# A nanobody against a mycobacteriales CobW C-terminal domain

A proline flanked by phenylalanine and histidine stands out in a ring-rich loop near the end of this target, a CobW C-terminal domain-containing protein from Mycobacteriales.

Target sequence: MTFTAERPFHPERLEAALAQLQRLLRSKGFFWLASRPDLAAIWSQAGPNLTFEAGAYWSALDMPPGQELVFIGIKLDRPHVRDLLNSALLTDVELDAGPQAWLRYPDPFPHWGAAHEHA

Starting nanobody (VHH): EVQLVESGGGLVQPGGSLRLSCAASGFTISDATIAWFRQAPGKEREGVSGIRFRSGILYYADSVKGRFTISSDNAKNTVYLQMNSLRPEDTAVYYCARRESSPSYLDSDKGYDYWGKGTLVTVSS

A model of the two together, with the target as the first chain:
């Protein structure tokens, strides 16, 4: 299953959605986090463990910011996964508030330090 | 009466391995966030690795990625830090810490309210 979207995730809602995802699936890709809006973040999941890492700046990737996540699992509940991830995306009102508002959202994920260039 | 008890520290040669244990009591680790921090003499305390059990989010500091592995045994209510390919710069007191919930960054010590006493790891030739 591939999940794509053209708006960022809300950091607290994403964390809440993650608590409900299947723990034994694999997932990977790039994602856009509203509280860190300039970076293409790296999503890596194998079984119960999920890590987020800094990627490159969106400006360096010559592509628009967005979500591109691949989920792989036996008996994957695709509507459930899609609904959870959609619930974490910014609403229209939040999107319109812009990056200055997004930078103020509480962010419960680890720091990545300075931006990194990924191969 | 939340308690965290670290063990498994000691003296080891560069390139060696140690396994640290954090035995938790007074709470269930599966409902918490548990992290390892370390502090070398004259340096600030830094996050090493942590896991938020409810979401499965975990992290490693860049300096330990590929060498350290965090794991757990829920039946023993214990979190582990397997430290391989140890270097002299890994010498520090290692602390286990807990939080239940916090809007703080997962690797910030500001979000952790229960701490063990620490276990010393010395990496020296």
């Amino acid at each position: 299953m591939t999940f794509t979207a053209e708006r960022p995730f809300h950091p607290e809602r994403l964390e809440a959605a993650l608590a409900q995802l299947q723990r034994l699936l694999r997932s990977k890709g790039f994602f856009w986090l509203a509280s860190r809006p300039d970076l293409a973040a790296i999503w890596s999941q194998a079984g119960p463990n999920l890590t987020f890492e800094a990627g490159a700046y969106w400006s360096a990737l010559d592509m628009p910011p967005g979500q591109e996540l691949v989920f792989i699992g036996i008996k994957l509940d695709r509507p459930h996964v899609r609904d959870l991830l959609n619930s974490a995306l910014l609403t229209d009102v939040e999107l319109d508030a812009g990056p200055q508002a997004w930078l103020r959202y509480p962010d419960p994920f680890p720091h990545w330090g300075a931006a990194h260039e990924h191969a | 009466e939340v308690q965290l008890v670290e063990s498994g520290g000691g003296l080891v040669q560069p390139g060696g391995s140690l396994r640290l244990s954090c035995a938790a009591s007074g709470f269930t680790i599966s409902d918490a966030t548990i992290a390892w921090f370390r502090q070398a003499p004259g340096k600030e305390r830094e996050g090493v690795s942590g896991i938020r059990f409810r979401s499965g989010i975990l992290y490693y500091a860049d300096s330990v990625k590929g060498r350290f592995t965090i794991s757990s045994d829920n039946a023993k209510n214990t979190v582990y830090l397997q430290m391989n390919s140890l270097r002299p710069e890994d010498t520090a007191v290692y602390y286990c810490a807990r939080r239940e919930s916090s809007p703080s960054y997962l690797d910030s010590d500001k979000g952790y309210d229960y701490w063990g006493k620490g276990t010393l790891v010395t990496v020296s030739s």

All structures here are models, so read every effect on binding as a prediction. Numbering runs sequentially along each chain, without an antibody scheme. Each mutant is built from the working design, the best so far, and replaces it only by outperforming it.

At the start, the binder's CDR2 lies against the target strand around Leu50 and the helix carrying Glu15 and Leu18. CDR3 meets the target loop from Pro106 to His111.

## The CDR2 tip and the target helix

Mutating binder Arg54 to Leu and Ser55 to Asp decreases predicted affinity sharply. In the starting design, the Arg54 backbone hydrogen-bonds to target Arg23, and Ser55 rests against target Leu18. The mutant cannot be placed reliably. Removing a positive charge and adding a negative one near target Glu15 may be unfavorable, though neither mutation is tested alone.

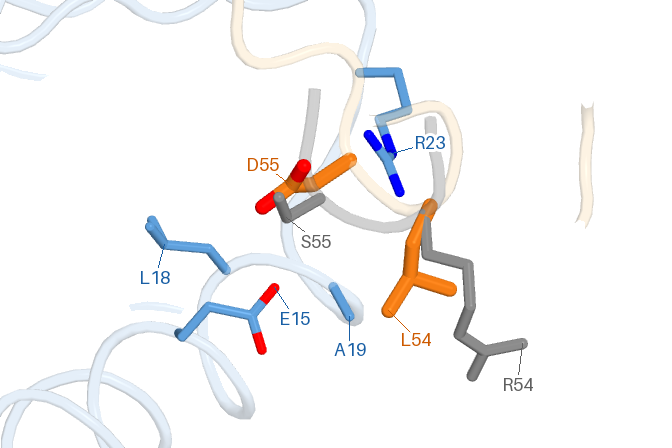
Binder Arg54 to Leu and Ser55 to Asp are overlaid on the earlier pose, with old side chains gray, new ones orange, and target Glu15, Leu18, Ala19 and Arg23 blue. Dashes in these pictures mark polar contacts in a single prediction; the description keeps to bonds found in a majority of the models.

## CDR3, CDR1 and the proline-rich loop

With binder Lys110 changed to Pro in CDR3, the modelled interaction gets stronger. The lysine has no stable partner, whereas the proline lies against target His111. The binder shifts, so that its Thr33 and Arg52 gain contacts with the target loop while the CDR2 tip lets go of target Arg23 and Leu18. Proline restricts the backbone and may hold CDR3 in a shape that suits this loop. This mutant becomes the working design.

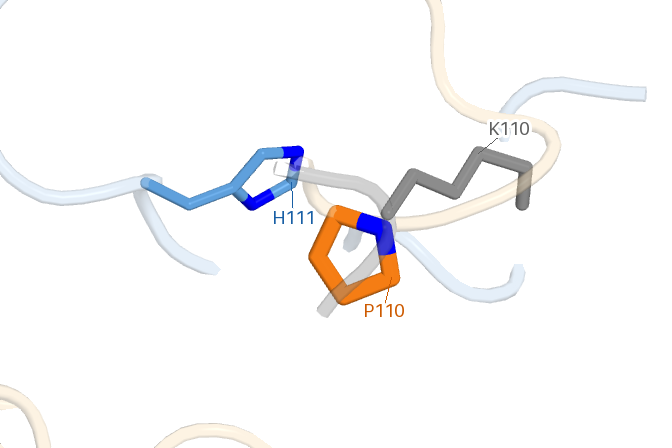
Binder Lys110 to Pro is shown beside target His111, with the old binder overlaid on the new pose.

Binder Ala32 to Ser in CDR1, together with Arg99 to Gln in CDR3, increases predicted affinity. Arg99 hydrogen-bonds to the target backbone at Asp107 and Phe109, but sits near the like charge of target Arg36. Neutral Gln99 bonds to the backbone at Phe109 and His111 and leans on His111, while a few other CDR3 contacts lapse. Relief of repulsion is a plausible reason. Position 32 makes no lasting contact either way, but an indirect contribution is possible. Both mutations are kept.

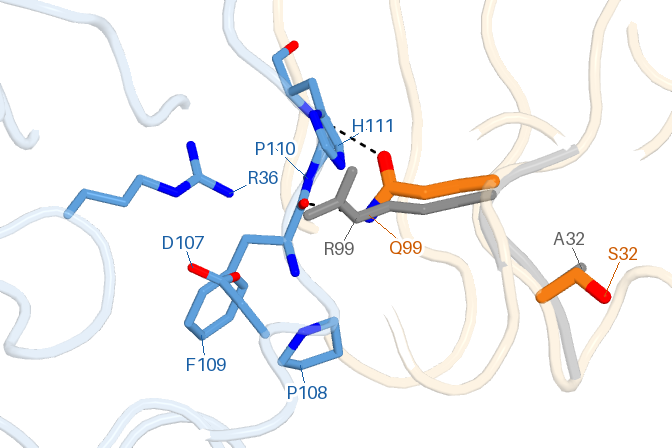
Binder Arg99 to Gln and Ala32 to Ser appear with target Arg36 and Asp107 through His111.

Changing binder Thr33 to Ile in CDR1 makes the modelled interaction much weaker. Threonine hydrogen-bonds to the backbone of target Pro108 and touches target Pro110, while the mutant has no dependable binding position. Isoleucine is also branched, but is larger and lacks the hydroxyl, which suggests that this spot needs a small hydrogen-bonding side chain.

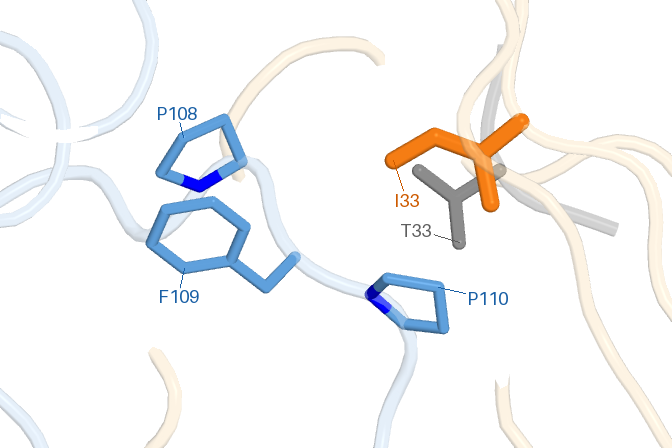
Binder Thr33 to Ile is shown with target Pro108, Phe109 and Pro110.

Reverting binder Pro110 to Lys causes a large decrease in predicted affinity. In the working design, the proline's backbone accepts a hydrogen bond from target His111, and lysine holds no such contact. The CDR2 tip returns to target Arg23, and binder Thr33 leaves the loop. This supports the idea that the proline helps set the position of the whole binder.

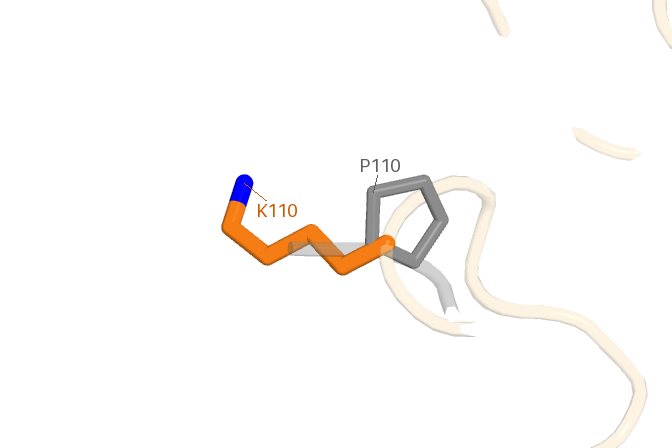
Binder Pro110 to Lys is shown with the old binder overlaid on the new pose and no target residue near enough to draw.

## CDR2 and CDR3 across the strand and loop

The modelled interaction gets far weaker when binder Ile57 changes to Leu and Pro110 to Tyr. Ile57, in CDR2, nestles among target Leu18, Leu50, Phe52, Phe109 and Pro110, linking helix, strand and loop. The mutant docks differently: Leu57 gains target Thr51 but loses Leu18 and Pro110, and Tyr110 finds no steady partner. Altered branching, loss of the proline or both could be responsible.

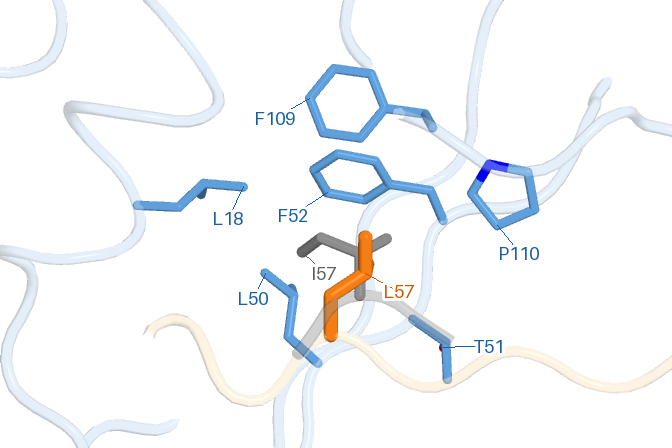
Binder Ile57 to Leu is shown among target Leu18, Leu50, Thr51, Phe52, Phe109 and Pro110.

A mutant combining binder Phe53 to Tyr, Gln99 to Arg and Pro110 to Lys has greatly decreased predicted affinity. Neither ring at CDR2 position 53 engages the target steadily. In a different pose, Arg99 only grazes target Pro108, and the hydrogen bonds made by binder Gln99 and Pro110 are gone. The two reversions are the likelier cause.

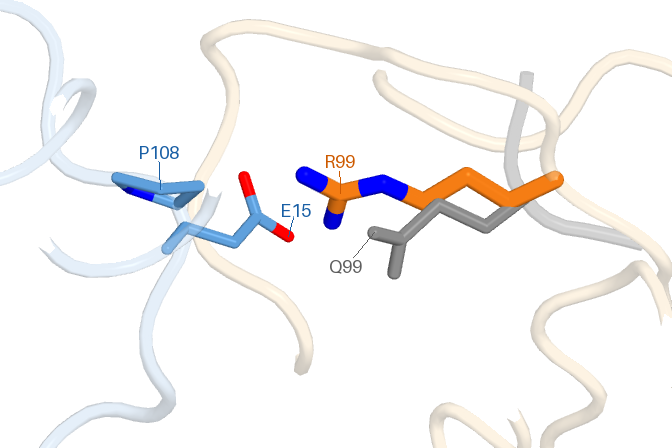
Binder Gln99 to Arg appears with target Glu15 and Pro108, with the old binder overlaid on the new pose.

Binder Ile29 to Val, Tyr105 to Leu and Pro110 to Ser together weaken the modelled interaction severely. Ile29, in CDR1, has no regular target contact, but Tyr105, in CDR3, lies against target Arg36 and His111. No reliable pose emerges. Losing that flat ring may add to the cost of losing the proline.

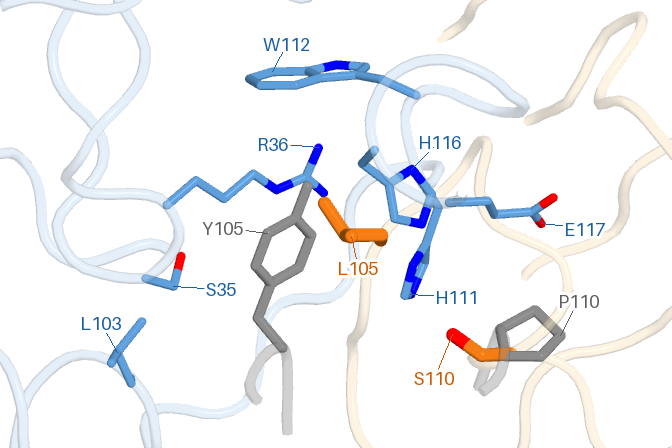
Binder Tyr105 to Leu and Pro110 to Ser are overlaid on the earlier pose near target residues including Arg36, Leu103, His111 and Trp112.

Predicted affinity decreases steeply with binder Arg54 to Ser, Pro103 to Leu and Pro110 to Lys. Arg54 and Pro103 only skim the target, whereas Ser54 hydrogen-bonds to target Glu15 and Leu103 reaches target Glu12. However, Lys110 loses the bond to target His111, and the shifted binder again lifts Thr33 off the loop. The new contacts apparently cannot compensate.

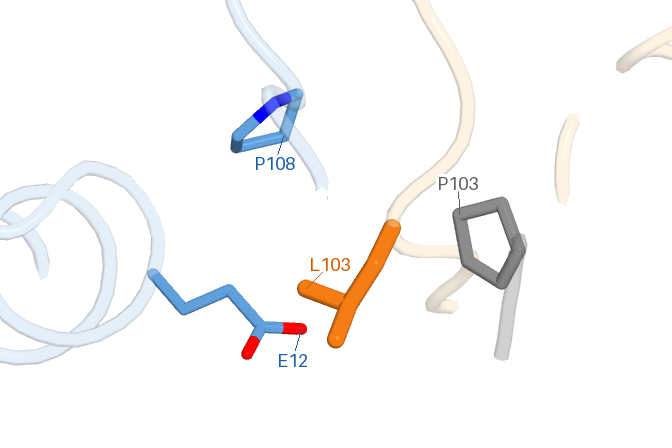
Binder Pro103 to Leu is shown with target Glu12 and Pro108, with the old binder overlaid on the new pose.

Pairing binder Tyr59 to His with Pro110 to Thr leaves the modelled interaction much weaker. Tyr59, in CDR2, contacts target Pro110 and Trp112 and hydrogen-bonds to the Trp112 backbone. The mutant's placement is uncertain. A smaller ring may fall short of these partners, although removing the binder's proline could be enough to explain the result.

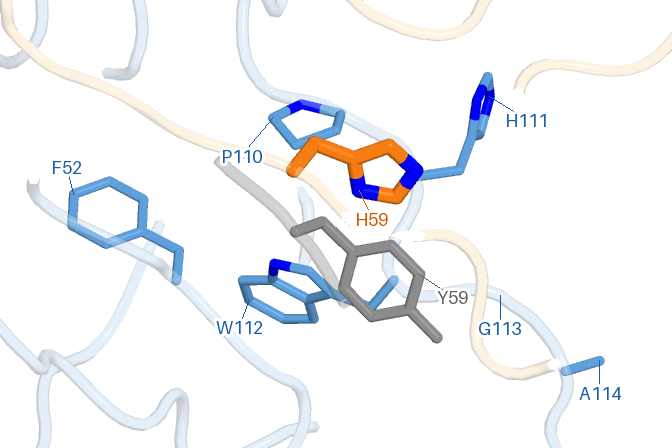
Binder Tyr59 to His appears beside target Phe52 and Pro110 through Ala114.

## The hydrophobic patch and its edges

Mutating binder Ile57 to Leu, Pro103 to Gly and Tyr105 to Met greatly decreases predicted affinity. The binder adopts another pose, in which Leu57 again misses target Leu18 and Pro110. Met105 keeps target His111 but loses Arg36, and position 103 stays marginal. The repeated loss at 57 hints that isoleucine's shape matters, though glycine may also loosen CDR3.

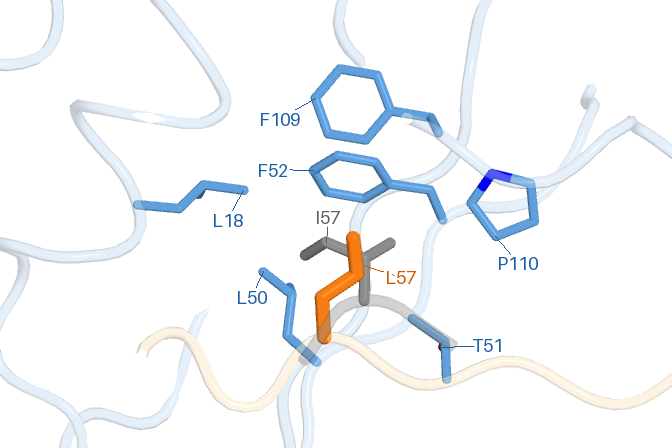
Binder Ile57 to Leu is drawn with target Leu18, Leu50 through Phe52, Phe109 and Pro110.

With binder Leu58 to Asn, Tyr59 to Ile and Gln99 to Ser, the modelled interaction becomes far weaker. Leu58 touches target Asn49 and pairs its backbone with target Leu50 and Phe52, as neighboring sheet strands do. The mutant yields no trustworthy pose. Asparagine may support that pairing less well, while the other mutations remove an aromatic ring and shorten a hydrogen-bonding side chain facing the target loop.

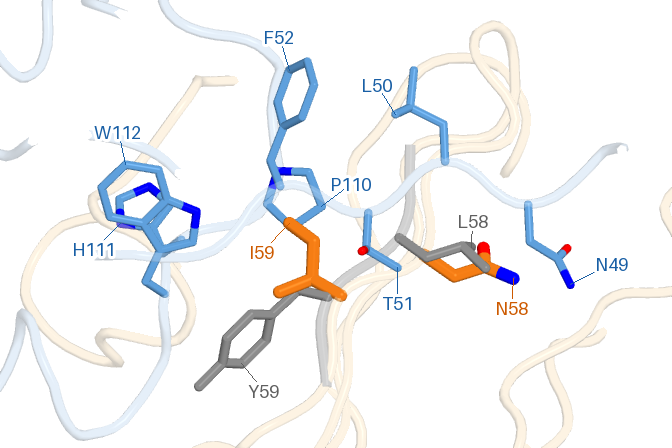
Binder Tyr59 to Ile and Leu58 to Asn are overlaid on the earlier pose with target Asn49 through Phe52 and Pro110 through Trp112.

A large decrease in predicted affinity follows binder Gly50 to Trp, Ile51 to Met and Ile57 to Phe, all in CDR2. Gly50 and Ile51 just brush target Pro110, and Ile57 already occupies the hydrophobic patch. The mutant cannot be docked with confidence, perhaps because two added rings crowd this space.

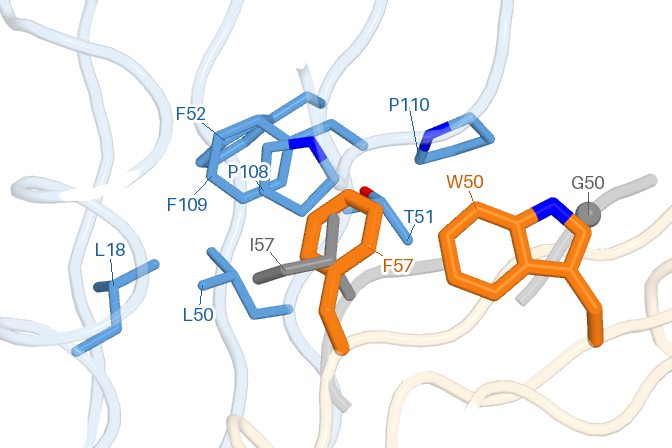
Binder Ile57 to Phe and Gly50 to Trp are shown with target Leu18, Leu50 through Phe52 and Pro108 through Pro110.

Binder Gly56 to Thr, Tyr59 to Trp and Tyr105 to Phe make the modelled interaction stronger. Position 56 remains in light contact with the target strand. Trp59 gives up tyrosine's hydrogen bond, but keeps target Pro110 and Trp112 and adds Glu53 and Gly113. Phe105 retains target Arg36 and trades His111 for Asp107. Binder framework residue Gly47 also gains a backbone hydrogen bond with target Gly113. Broader aromatic packing may explain the gain, though no mutation is isolated. All three enter the working design.

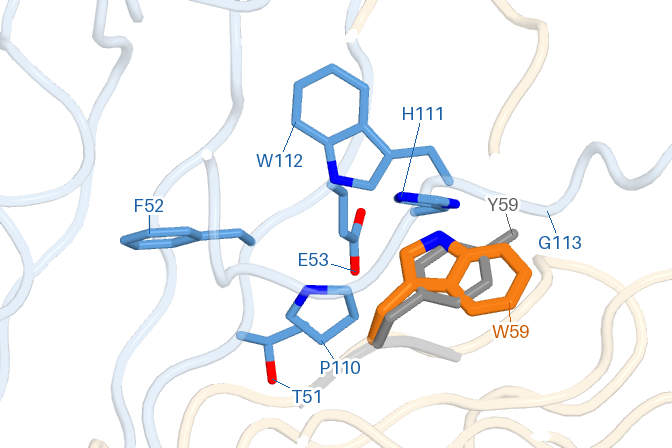
Binder Tyr59 to Trp is shown with target Thr51 through Glu53 and Pro110 through Gly113.

## Around target Glu15 and Arg36

Predicted affinity decreases sharply for binder Arg52 to Tyr, Ser55 to His and Ser104 to Tyr. Arg52 forms a salt bridge with target Glu15, to which Ser55 also hydrogen-bonds. Tyr52 and His55 both hydrogen-bond to Glu15, and Tyr104 contacts target Arg104 through Pro106, where serine hardly reaches the target. Yet the salt bridge disappears and the pose shifts, breaking the hydrogen bonds of binder Thr33 and Gly47. Added packing seems a poor exchange for these interactions.

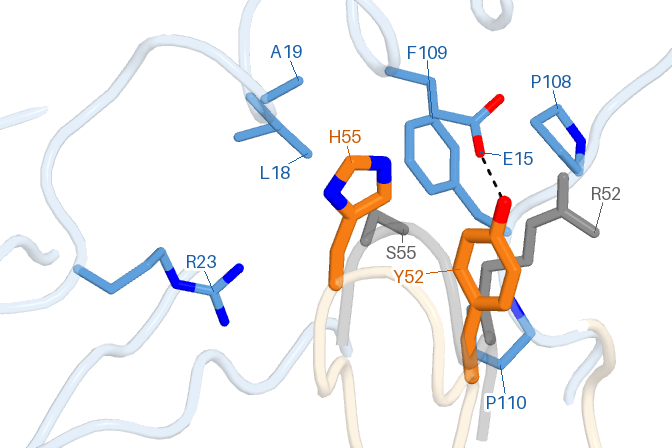
Binder Arg52 to Tyr and Ser55 to His appear with target Glu15, Leu18, Ala19, Arg23 and Pro108 through Pro110.

Binder Phe105 to Met and Gly111 to Lys, both in CDR3, leave predicted affinity essentially unchanged. Met105 keeps target Arg36, exchanges Asp107 for Ser35 and makes a backbone hydrogen bond with target Leu103. Position 111 only grazes target His111 either way, and the bond from binder Gly47 is lost. Gains and losses may cancel, and neither mutation is kept.

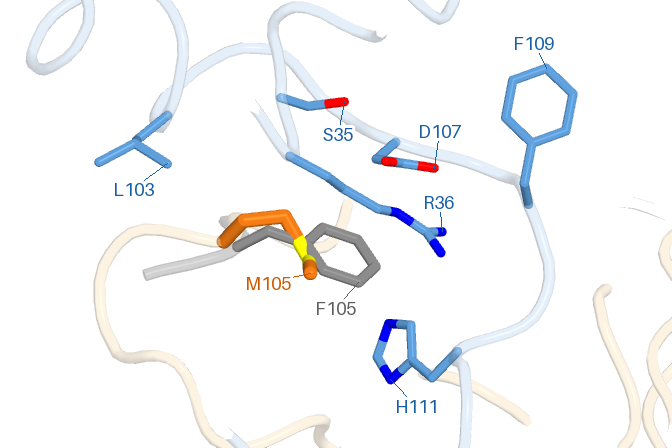
Binder Phe105 to Met is shown with target Ser35, Arg36, Leu103, Asp107, Phe109 and His111.

## The whole interface

The best design carries Ala32 to Ser, Gly56 to Thr, Tyr59 to Trp, Arg99 to Gln, Tyr105 to Phe and Lys110 to Pro. Its predicted affinity is far higher than at the start, and its interface is modelled with confidence.

Final sequence: EVQLVESGGGLVQPGGSLRLSCAASGFTISDSTIAWFRQAPGKEREGVSGIRFRSTILWYADSVKGRFTISSDNAKNTVYLQMNSLRPEDTAVYYCARQESSPSFLDSDPGYDYWGKGTLVTVSS

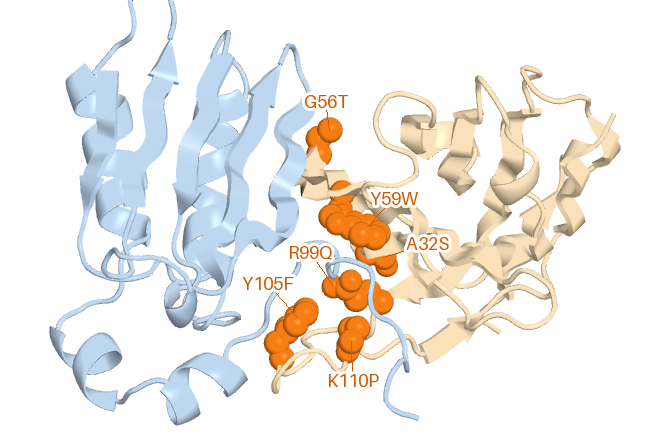
The final complex is shown with the target pale blue, the binder pale orange and the side chains that differ from the start as orange spheres.

The predictions favor a binder that holds the target loop from Pro108 to Gly113 while pairing with the nearby strand through the backbone of binder Leu58. The clearest evidence, from single mutations, supports a rigid proline at binder position 110 and a small, hydroxyl-bearing threonine at 33.

Combined mutations and modelled contacts suggest the other binder preferences: isoleucine at 57 for the hydrophobic patch, a broad aromatic at 59, neutral glutamine at 99 for the loop backbone, and arginine at 52 opposite target Glu15. Binder position 105 appears to need a side chain that lies against target Arg36, with phenylalanine suitable and methionine tolerated in one combination.

The models argue against replacing the binder's Pro110 or Thr33. More tentatively, they disfavor negative charge at the CDR2 tip, positive charge at 99, bulky rings at 50 and 57, and extra peripheral contacts that come at the expense of the hold on the target loop.